Changes to a helical minibinder against a bacterial nucleotidyl transferase domain

Target, a polymerase nucleotidyl transferase domain-containing protein: MQRSVEEYKERIQNNDYTLFMKQAIIRKLNDFFALQPIEKAWIFGSYSRGEETRKSDMDILVRFDHNANITLFKYAGMVNTLQELLHKKIDLVEEGQLKDFAGESADTDKILIYERRT

Starting binder, 74 residues: SEVERDKRRKTRAFLRMMREMNAQVQRELSEIIEENKNGKLSKEEVAAFQALVIATHRYRVEKRTEHYLRALAQ

Co-folded model of the target and the binder:
């Protein structure tokens, strides 16, 4: 992996992300994602680059299971739960959705935060 | 020019994604009605589910548009 959970944890220790990604929050996120049809999740965008402001949305990229059928109801529920856990507005983006116009930037910046154990 | 061609390609891709997202919202609004054919949900509950779907769609449209505009500015 280009960027791993270990590298992300290091950045948290050395910058203002520590409040968001403290060990308890990371555990809650992983517990939540483990209940979803999600294989992997990343942070990307301004939060991954350390360029966020107080008003910035946190961009989260997700890879869903091959057979997942994510309705807008399910999407809304995931966003709402993440916003409660993180106390931030969340932009939840499916992997590949931006690729034809913004995908290279997201792929360059993304930092893995969840991977299903198998 | 190459820059203008690249911007047009990105715009076509963005508009295609928007059409797909609009199609999804229309399908899901219709599915709420179809799934309630036995009347298990009240009229108010159907409207609330549809309102949630519409609000969620608008939120996604807003966020995807922000990514698109940022990509054009590069």
């Amino acid at each position: 992996m280009q960027r791993s959970v270990e590298e992300y944890k290091e950045r948290i220790q050395n910058n203002d992300y520590t409040l968001f990604m403290k060990q308890a929050i990371i555990r809650k996120l992983n517990d939540f994602f483990a209940l979803q049809p999600i294989e992997k999740a990343w942070i990307f965008g301004s939060y991954s680059r350390g360029e966020e402001t107080r008003k910035s949305d946190m961009d989260i990229l997700v890879r869903f299971d091959h057979n997942a059928n994510i309705t807008l109801f399910k999407y809304a529920g995931m966003v709402n739960t993440l916003q409660e856990l993180l106390h931030k507005k969340i932009d939840l983006v499916e992997e590949g959705q931006l690729k034809d116009f913004a995908g290279e930037s997201a792929d360059t910046d993304k930092i893995l935060i969840y991977e299903r154990r198998t | 020019s190459e820059v203008e061609r690249d911007k047009r390609r990105k715009t076509r891709a963005f508009l295609r994604m928007m059409r797909e997202m609009n199609a999804q919202v229309q399908r899901e609004l219709s599915e709420i009605i179809e799934e309630n054919k036995n009347g298990k949900l009240s009229k108010e509950e159907v409207a609330a589910f549809q309102a949630l779907v519409i609000a969620t769609h608008r939120y996604r449209v807003e966020k995807r548009t922000e990514h698109y505009l940022r990509a054009l500015a590069q």

The site on the target comprised a helical stretch bearing Leu72, Phe73, Tyr75 and Ala76, a region around Asp57 and Asp91, and a patch running from Gln97 to Ala102 that included Phe101. The binder lay across it with two helices. All structures and outcomes here were computed, so each verdict reflects a predicted interface and not a measured affinity. Every change was made in the binder, and each round was compared with the working design, the best obtained up to that point.

1. Q24R and R60Q together were predicted to stabilize the complex greatly, and the variant became the working design. In the first helix, Arg24 kept the hydrogen bond that glutamine had made to the backbone of target Ile70. In the second, Arg60 had rested against target Leu72 and Tyr75, whereas Gln60 touched only the tyrosine. Binder Glu20 also gained a salt bridge to target Lys99. Removing a charge from beside hydrophobic side chains may have helped, but the two changes were not tested separately.

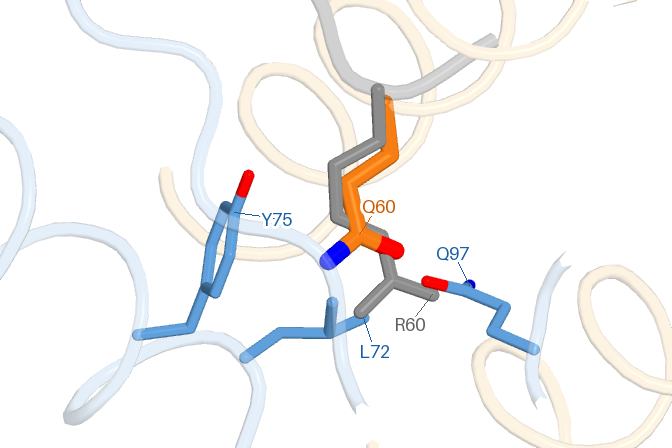
R60Q is shown with target Leu72, Tyr75 and Gln97, with the old side chain gray, the new one orange and target residues blue. In every panel, a dashed line is a polar contact in that particular model; only those that persist from model to model count as bonds in the text.

2. R70I left predicted affinity essentially unchanged and was not kept. Neither arginine nor isoleucine at this position, late in the second helix, made a steady contact with the target, which probably explains why such different side chains fared alike.

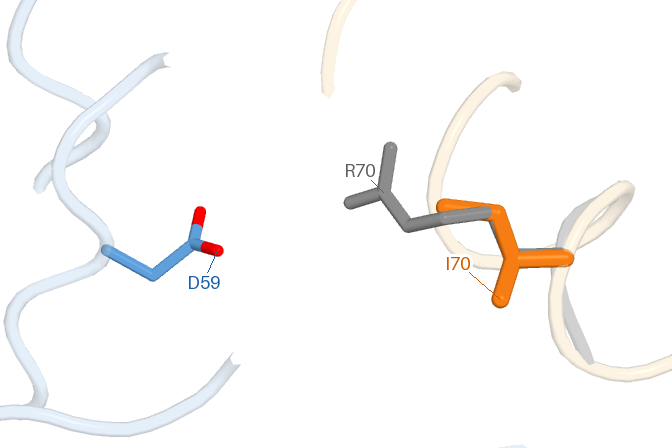
R70I is shown with target Asp59.

3. With V25D and L52P, the binder was far less likely to bind, by the model, and both changes were discarded. Val25 had lain against target Leu72 and Leu52 against target Phe73, but the variant could not be placed reliably. Aspartate is costly to bury against a leucine, and proline breaks the backbone hydrogen bonding of a helix. Either could have been responsible.

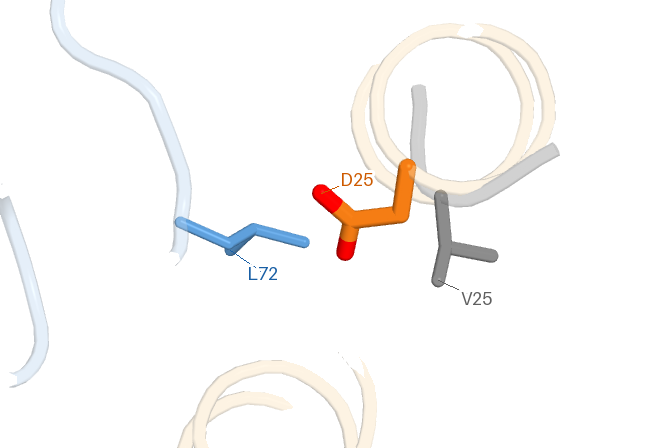
V25D is shown with target Leu72, with the variant laid onto the earlier design's pose.

4. R24E, Q60K and Y68F were predicted to destabilize the complex severely, so the working design stood. The original residues had engaged the target's Ile70 backbone, Tyr75 and Phe101, respectively, and no dependable binding mode emerged for the variant. Glutamate cannot normally donate a hydrogen bond as arginine does, and lysine returned a positive charge to position 60. Phenylalanine seemed the mildest substitution, although the three effects could not be separated.

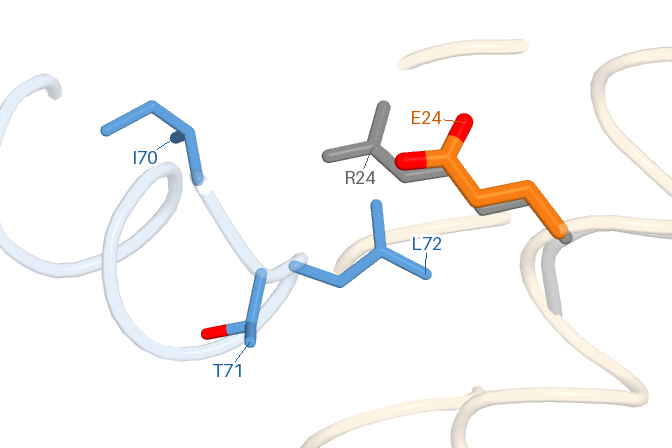
R24E is shown with target Ile70, Thr71 and Leu72, with the variant superposed on the earlier design's pose.

5. I32F gave what was expected to be a stronger binder and was carried forward. Ile32, in the first helix, had made no lasting contact, whereas the longer phenylalanine reached target Phe73. Binder Val53 also came against that ring, while Leu52 moved from it to target Ala76 and Asn80. The gain came despite the loss of the salt bridge between binder Glu20 and target Lys99, suggesting that covering the aromatic ring was worth more than that ion pair.

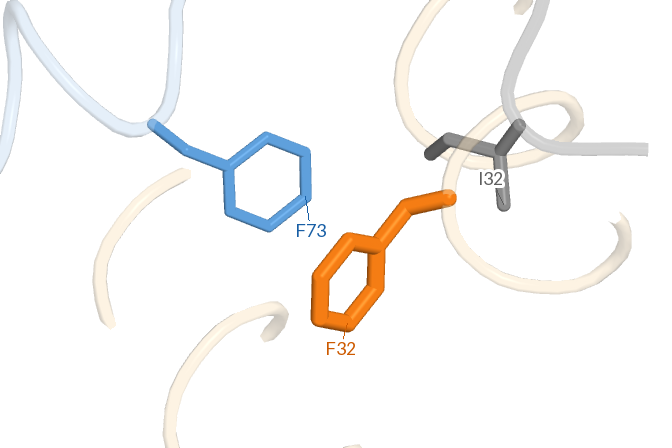
I32F is shown with target Phe73.

6. E4D, H67Q and Y68L increased predicted affinity, and all three entered the working design. Position 4 stayed clear of the target. In the second helix, His67 had touched target Phe44 and Leu98 and hydrogen-bonded to Asp91, while Gln67 retained only the Leu98 contact. Leu68 took over the tyrosine's place against target Phe101, which binder Arg64 now touched as well. Smaller side chains may have let the helix settle around that ring, but the contacts did not clearly explain the gain or single out its source.

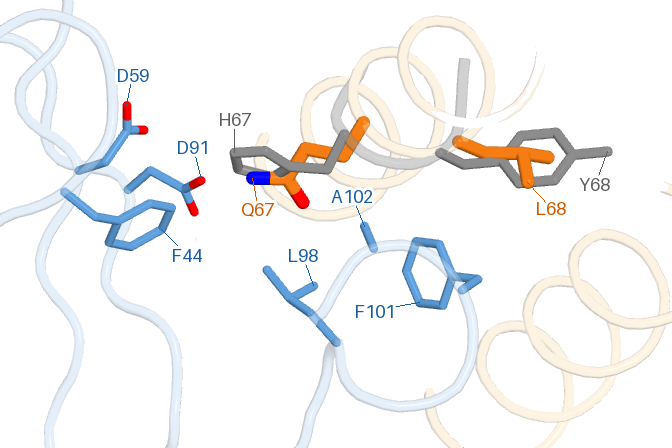
H67Q and Y68L are shown with target Phe44, Asp59, Asp91, Leu98, Phe101 and Ala102.

7. R64E caused a steep fall in predicted affinity and was rejected. Arg64, in the second helix, had formed a salt bridge with target Asp91 while leaning against Phe101. With glutamate there, the model found no convincing arrangement of the complex. The likely reason was that charge reversal turned attraction to Asp91 into repulsion.

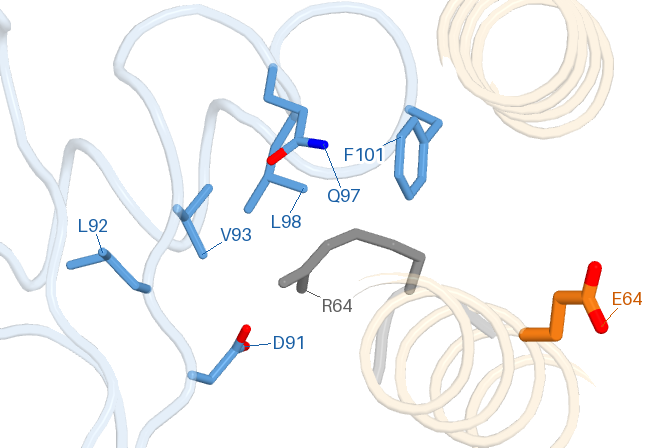
R64E is shown with target Asp91, Leu92, Val93, Gln97, Leu98 and Phe101, with the variant placed on the earlier design's pose.

8. A13H, R24H and V53I made binding much less likely, by the model, and were dropped. Ala13 had sat against target Asp100, Arg24 had met the target's Ile70 backbone and Leu72, and Val53 had touched target Leu72 and Phe73. The variant's position on the target was uncertain. Added bulk at 13 or 53 could have caused crowding, and histidine lacks the reach of arginine, but no one cause was established.

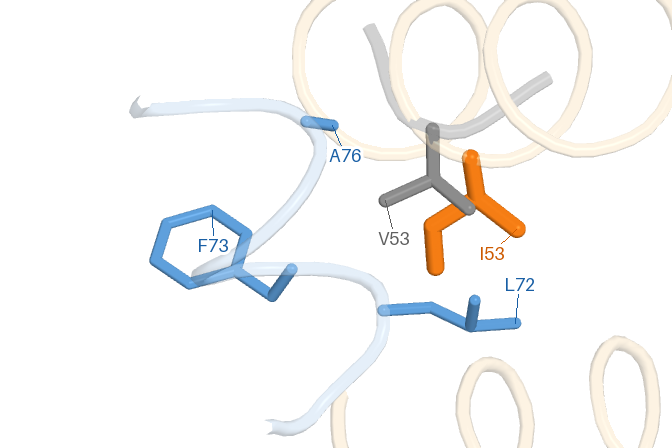
V53I is shown with target Leu72, Phe73 and Ala76.

9. The variant carrying A13M and F49H was expected to be a weaker binder and was set aside. Where alanine had fitted against target Asp100, Met13 only grazed Lys99, Asp100 and Phe101. His49, in the second helix, still met target Phe73, though with a more polar ring. Binder Leu29 and Phe32 lost contact with Phe73, as did Arg24 with target Leu72. New salt bridges from binder Arg9 and Glu20 to target Asp100 and Lys99 apparently did not make up for the looser hydrophobic fit.

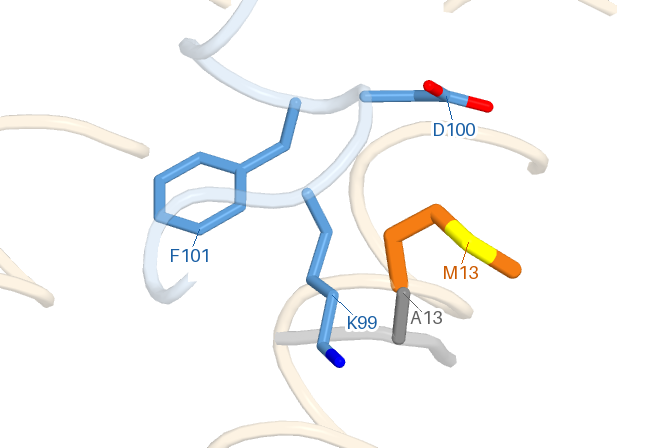
A13M is shown with target Lys99, Asp100 and Phe101.

10. V53M was predicted to destabilize the complex, so valine stayed. Both residues touched target Leu72 and Phe73, and the contacts alone did not account for the difference. The space between those side chains may have suited a compact valine better than a long, flexible methionine.

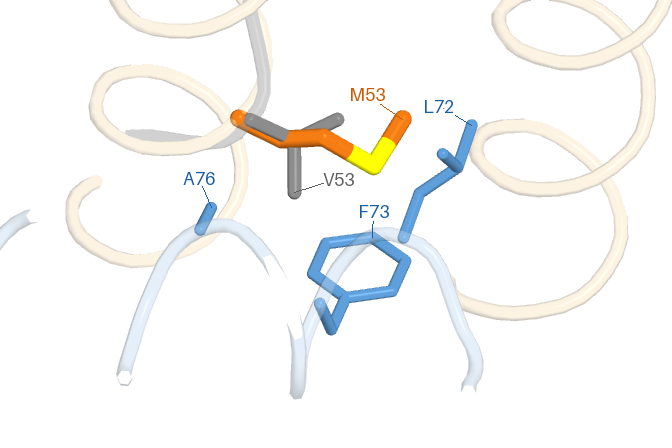
V53M is shown with target Leu72, Phe73 and Ala76.

11. Predicted affinity dropped sharply with F14K and L29N, and neither was retained. In the first helix, Phe14 had covered target Phe101 and Leu29 had covered target Phe73. The variant had no well-defined placement. It brought a charged or polar side chain to both aromatic patches at once, a plausible cause of the loss, though the share of each was unknown.

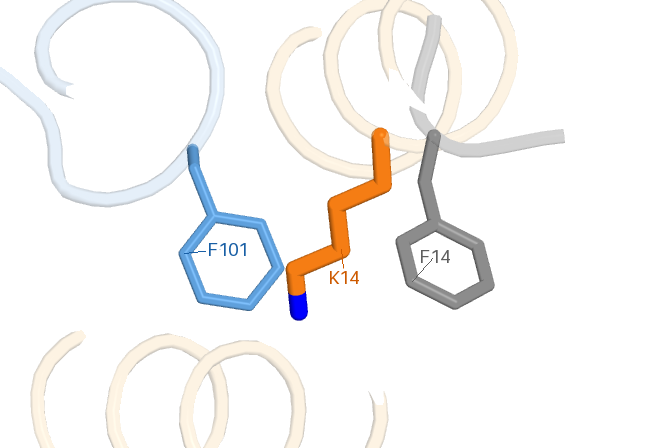
F14K is shown with target Phe101.

12. Q60I produced what was expected to be a much weaker binder and was rejected. In the working design, Gln60 hydrogen-bonded to target Tyr75. Isoleucine still touched the tyrosine but could not make that bond. Binder Arg24 also came away from target Leu72, and binder Leu29 and Phe32 from target Phe73, while new contacts formed near target Lys99 and Phe101. The branched side chain may therefore have shifted the whole binder as well as removing a polar partner.

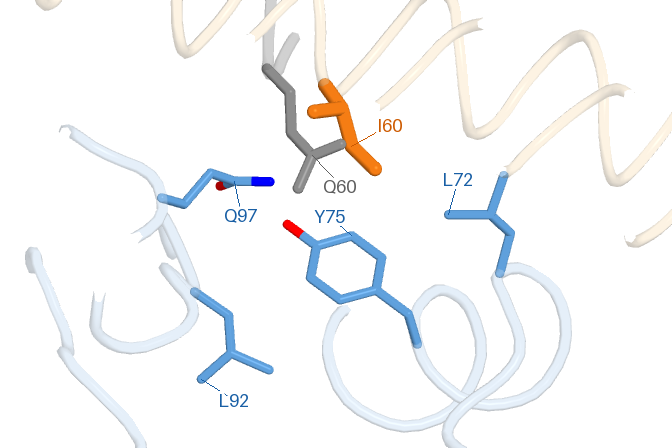
Q60I is shown with target Leu72, Tyr75, Leu92 and Gln97.

13. With L52F and Q67M, predicted affinity decreased, and the working design was left as it was. Phe52 kept the leucine's contacts with target Ala76 and Asn80 and added Gly77. Met67 kept target Leu98 and added Phe44. Since both residues touched more of the target, the contacts offered no explanation for the decline. A more extensive interface was not necessarily a better-fitting one.

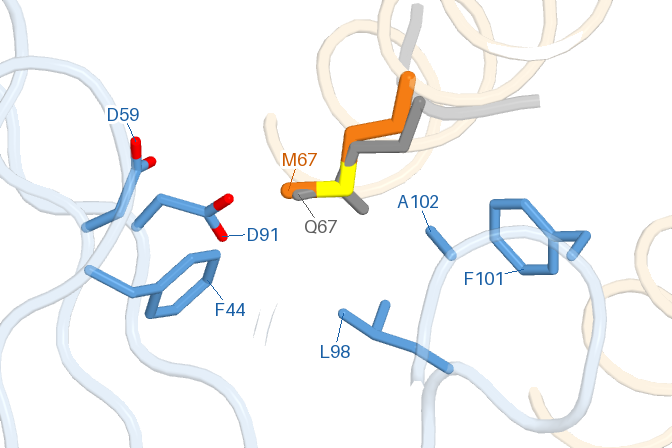
Q67M is shown with target Phe44, Asp59, Asp91, Leu98, Phe101 and Ala102.

14. F49Y made no appreciable difference to the predicted stability of the complex and was not adopted. Tyrosine lay against target Phe73 just as phenylalanine had. The aromatic ring was preserved, and the added hydroxyl appeared neither to find a partner nor to get in the way.

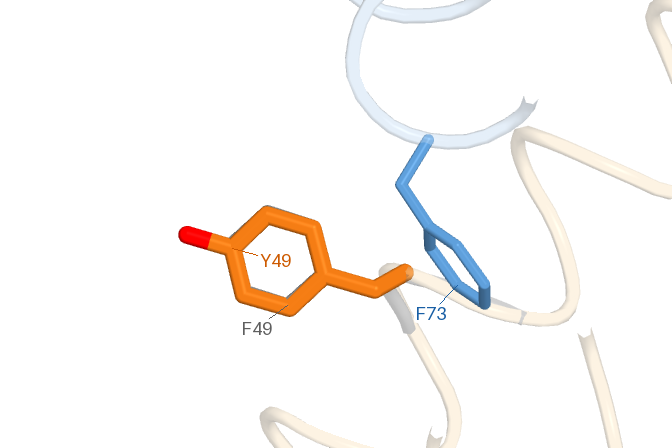
F49Y is shown with target Phe73.

15. F49I and Y59W left the binder less likely to bind, by the model, and were not kept. Ile49 still touched target Phe73, but without an aromatic face. In the second helix, Tyr59 had hydrogen-bonded to target Asp57 and rested against Lys89 and Asp91. Trp59 touched Asp57 and Lys89 and bonded instead to the backbone of target Ile90. Losing either the ring at 49 or the hydroxyl at 59 could have been the cost.

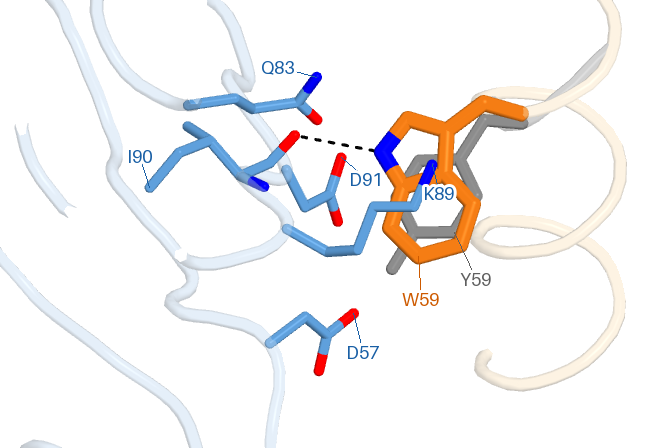
Y59W is shown with target Asp57, Gln83, Lys89, Ile90 and Asp91.

16. Q60E lowered predicted affinity, and glutamine was retained. Glutamate, which has nearly the same shape, preserved the hydrogen bond to target Tyr75, although binder Ala13 and Gln67 lost their respective contacts with target Asp100 and Leu98. The penalty probably came from placing a charge in a partly enclosed position. Together with the larger loss for isoleucine, this suggested that position 60 favored a side chain both polar and neutral.

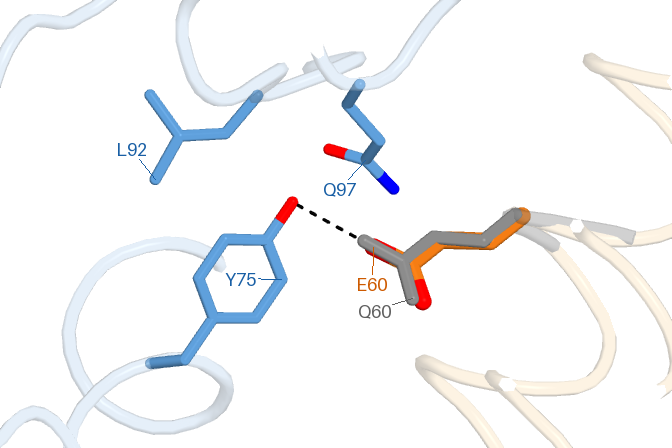
Q60E is shown with target Tyr75, Leu92 and Gln97.

17. R24A and L68I were predicted to destabilize the complex markedly and were discarded. Arg24 had hydrogen-bonded to the backbone of target Ile70 and lain along Leu72, whereas alanine lost the bond and scarcely reached the leucine. Ile68 remained against target Phe101. The shortening at 24 was the more visible loss, but a contribution from the branched isoleucine could not be excluded.

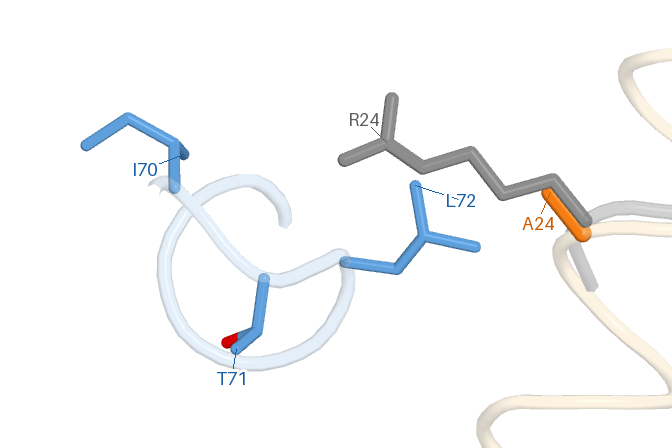
R24A is shown with target Ile70, Thr71 and Leu72.

The best design was the one from round 6, carrying E4D, Q24R, I32F, R60Q, H67Q and Y68L. Its interface was modelled with confidence, and it was expected to be a far stronger binder than the starting design.

Best design: SEVDRDKRRKTRAFLRMMREMNARVQRELSEFIEENKNGKLSKEEVAAFQALVIATHRYQVEKRTEQLLRALAQ

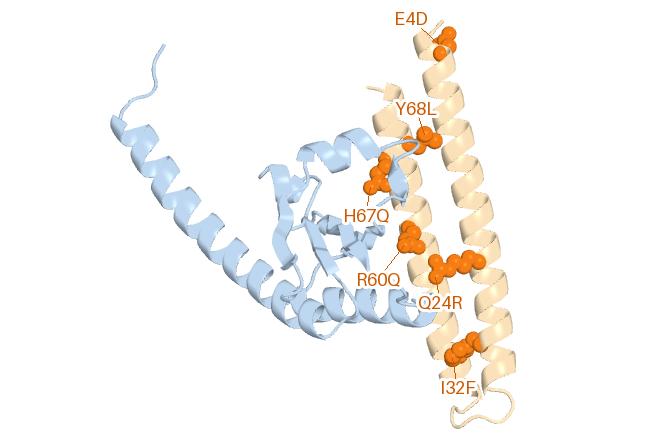
The whole final complex is shown with the target pale blue, the binder pale orange and the side chains that differ from the start as orange spheres.

The predictions favored a binder that covered two hydrophobic patches on the target. Around target Leu72 and Phe73, this meant nonpolar residues at binder positions 25 and 29, phenylalanine at 32, a compact valine at 53, and phenylalanine or tyrosine at 49. Around target Phe101, the best design used Phe14, Met17 and Leu68, with a small Ala13 beside target Asp100.

Among the polar contacts, single changes gave the clearest support to a positive Arg64 opposite target Asp91 and a neutral, hydrogen-bonding Gln60 opposite target Tyr75. A long hydrogen-bond donor at 24 for the target's Ile70 backbone and a tyrosine at 59 for target Asp57 also appeared favorable, though only from combined changes. The predictions argued against a negative charge at 60 or 64, isoleucine at 60 and methionine at 53. Less directly, they discouraged polar residues over the hydrophobic patches, proline within a helix, and extra bulk where a smaller side chain already fitted.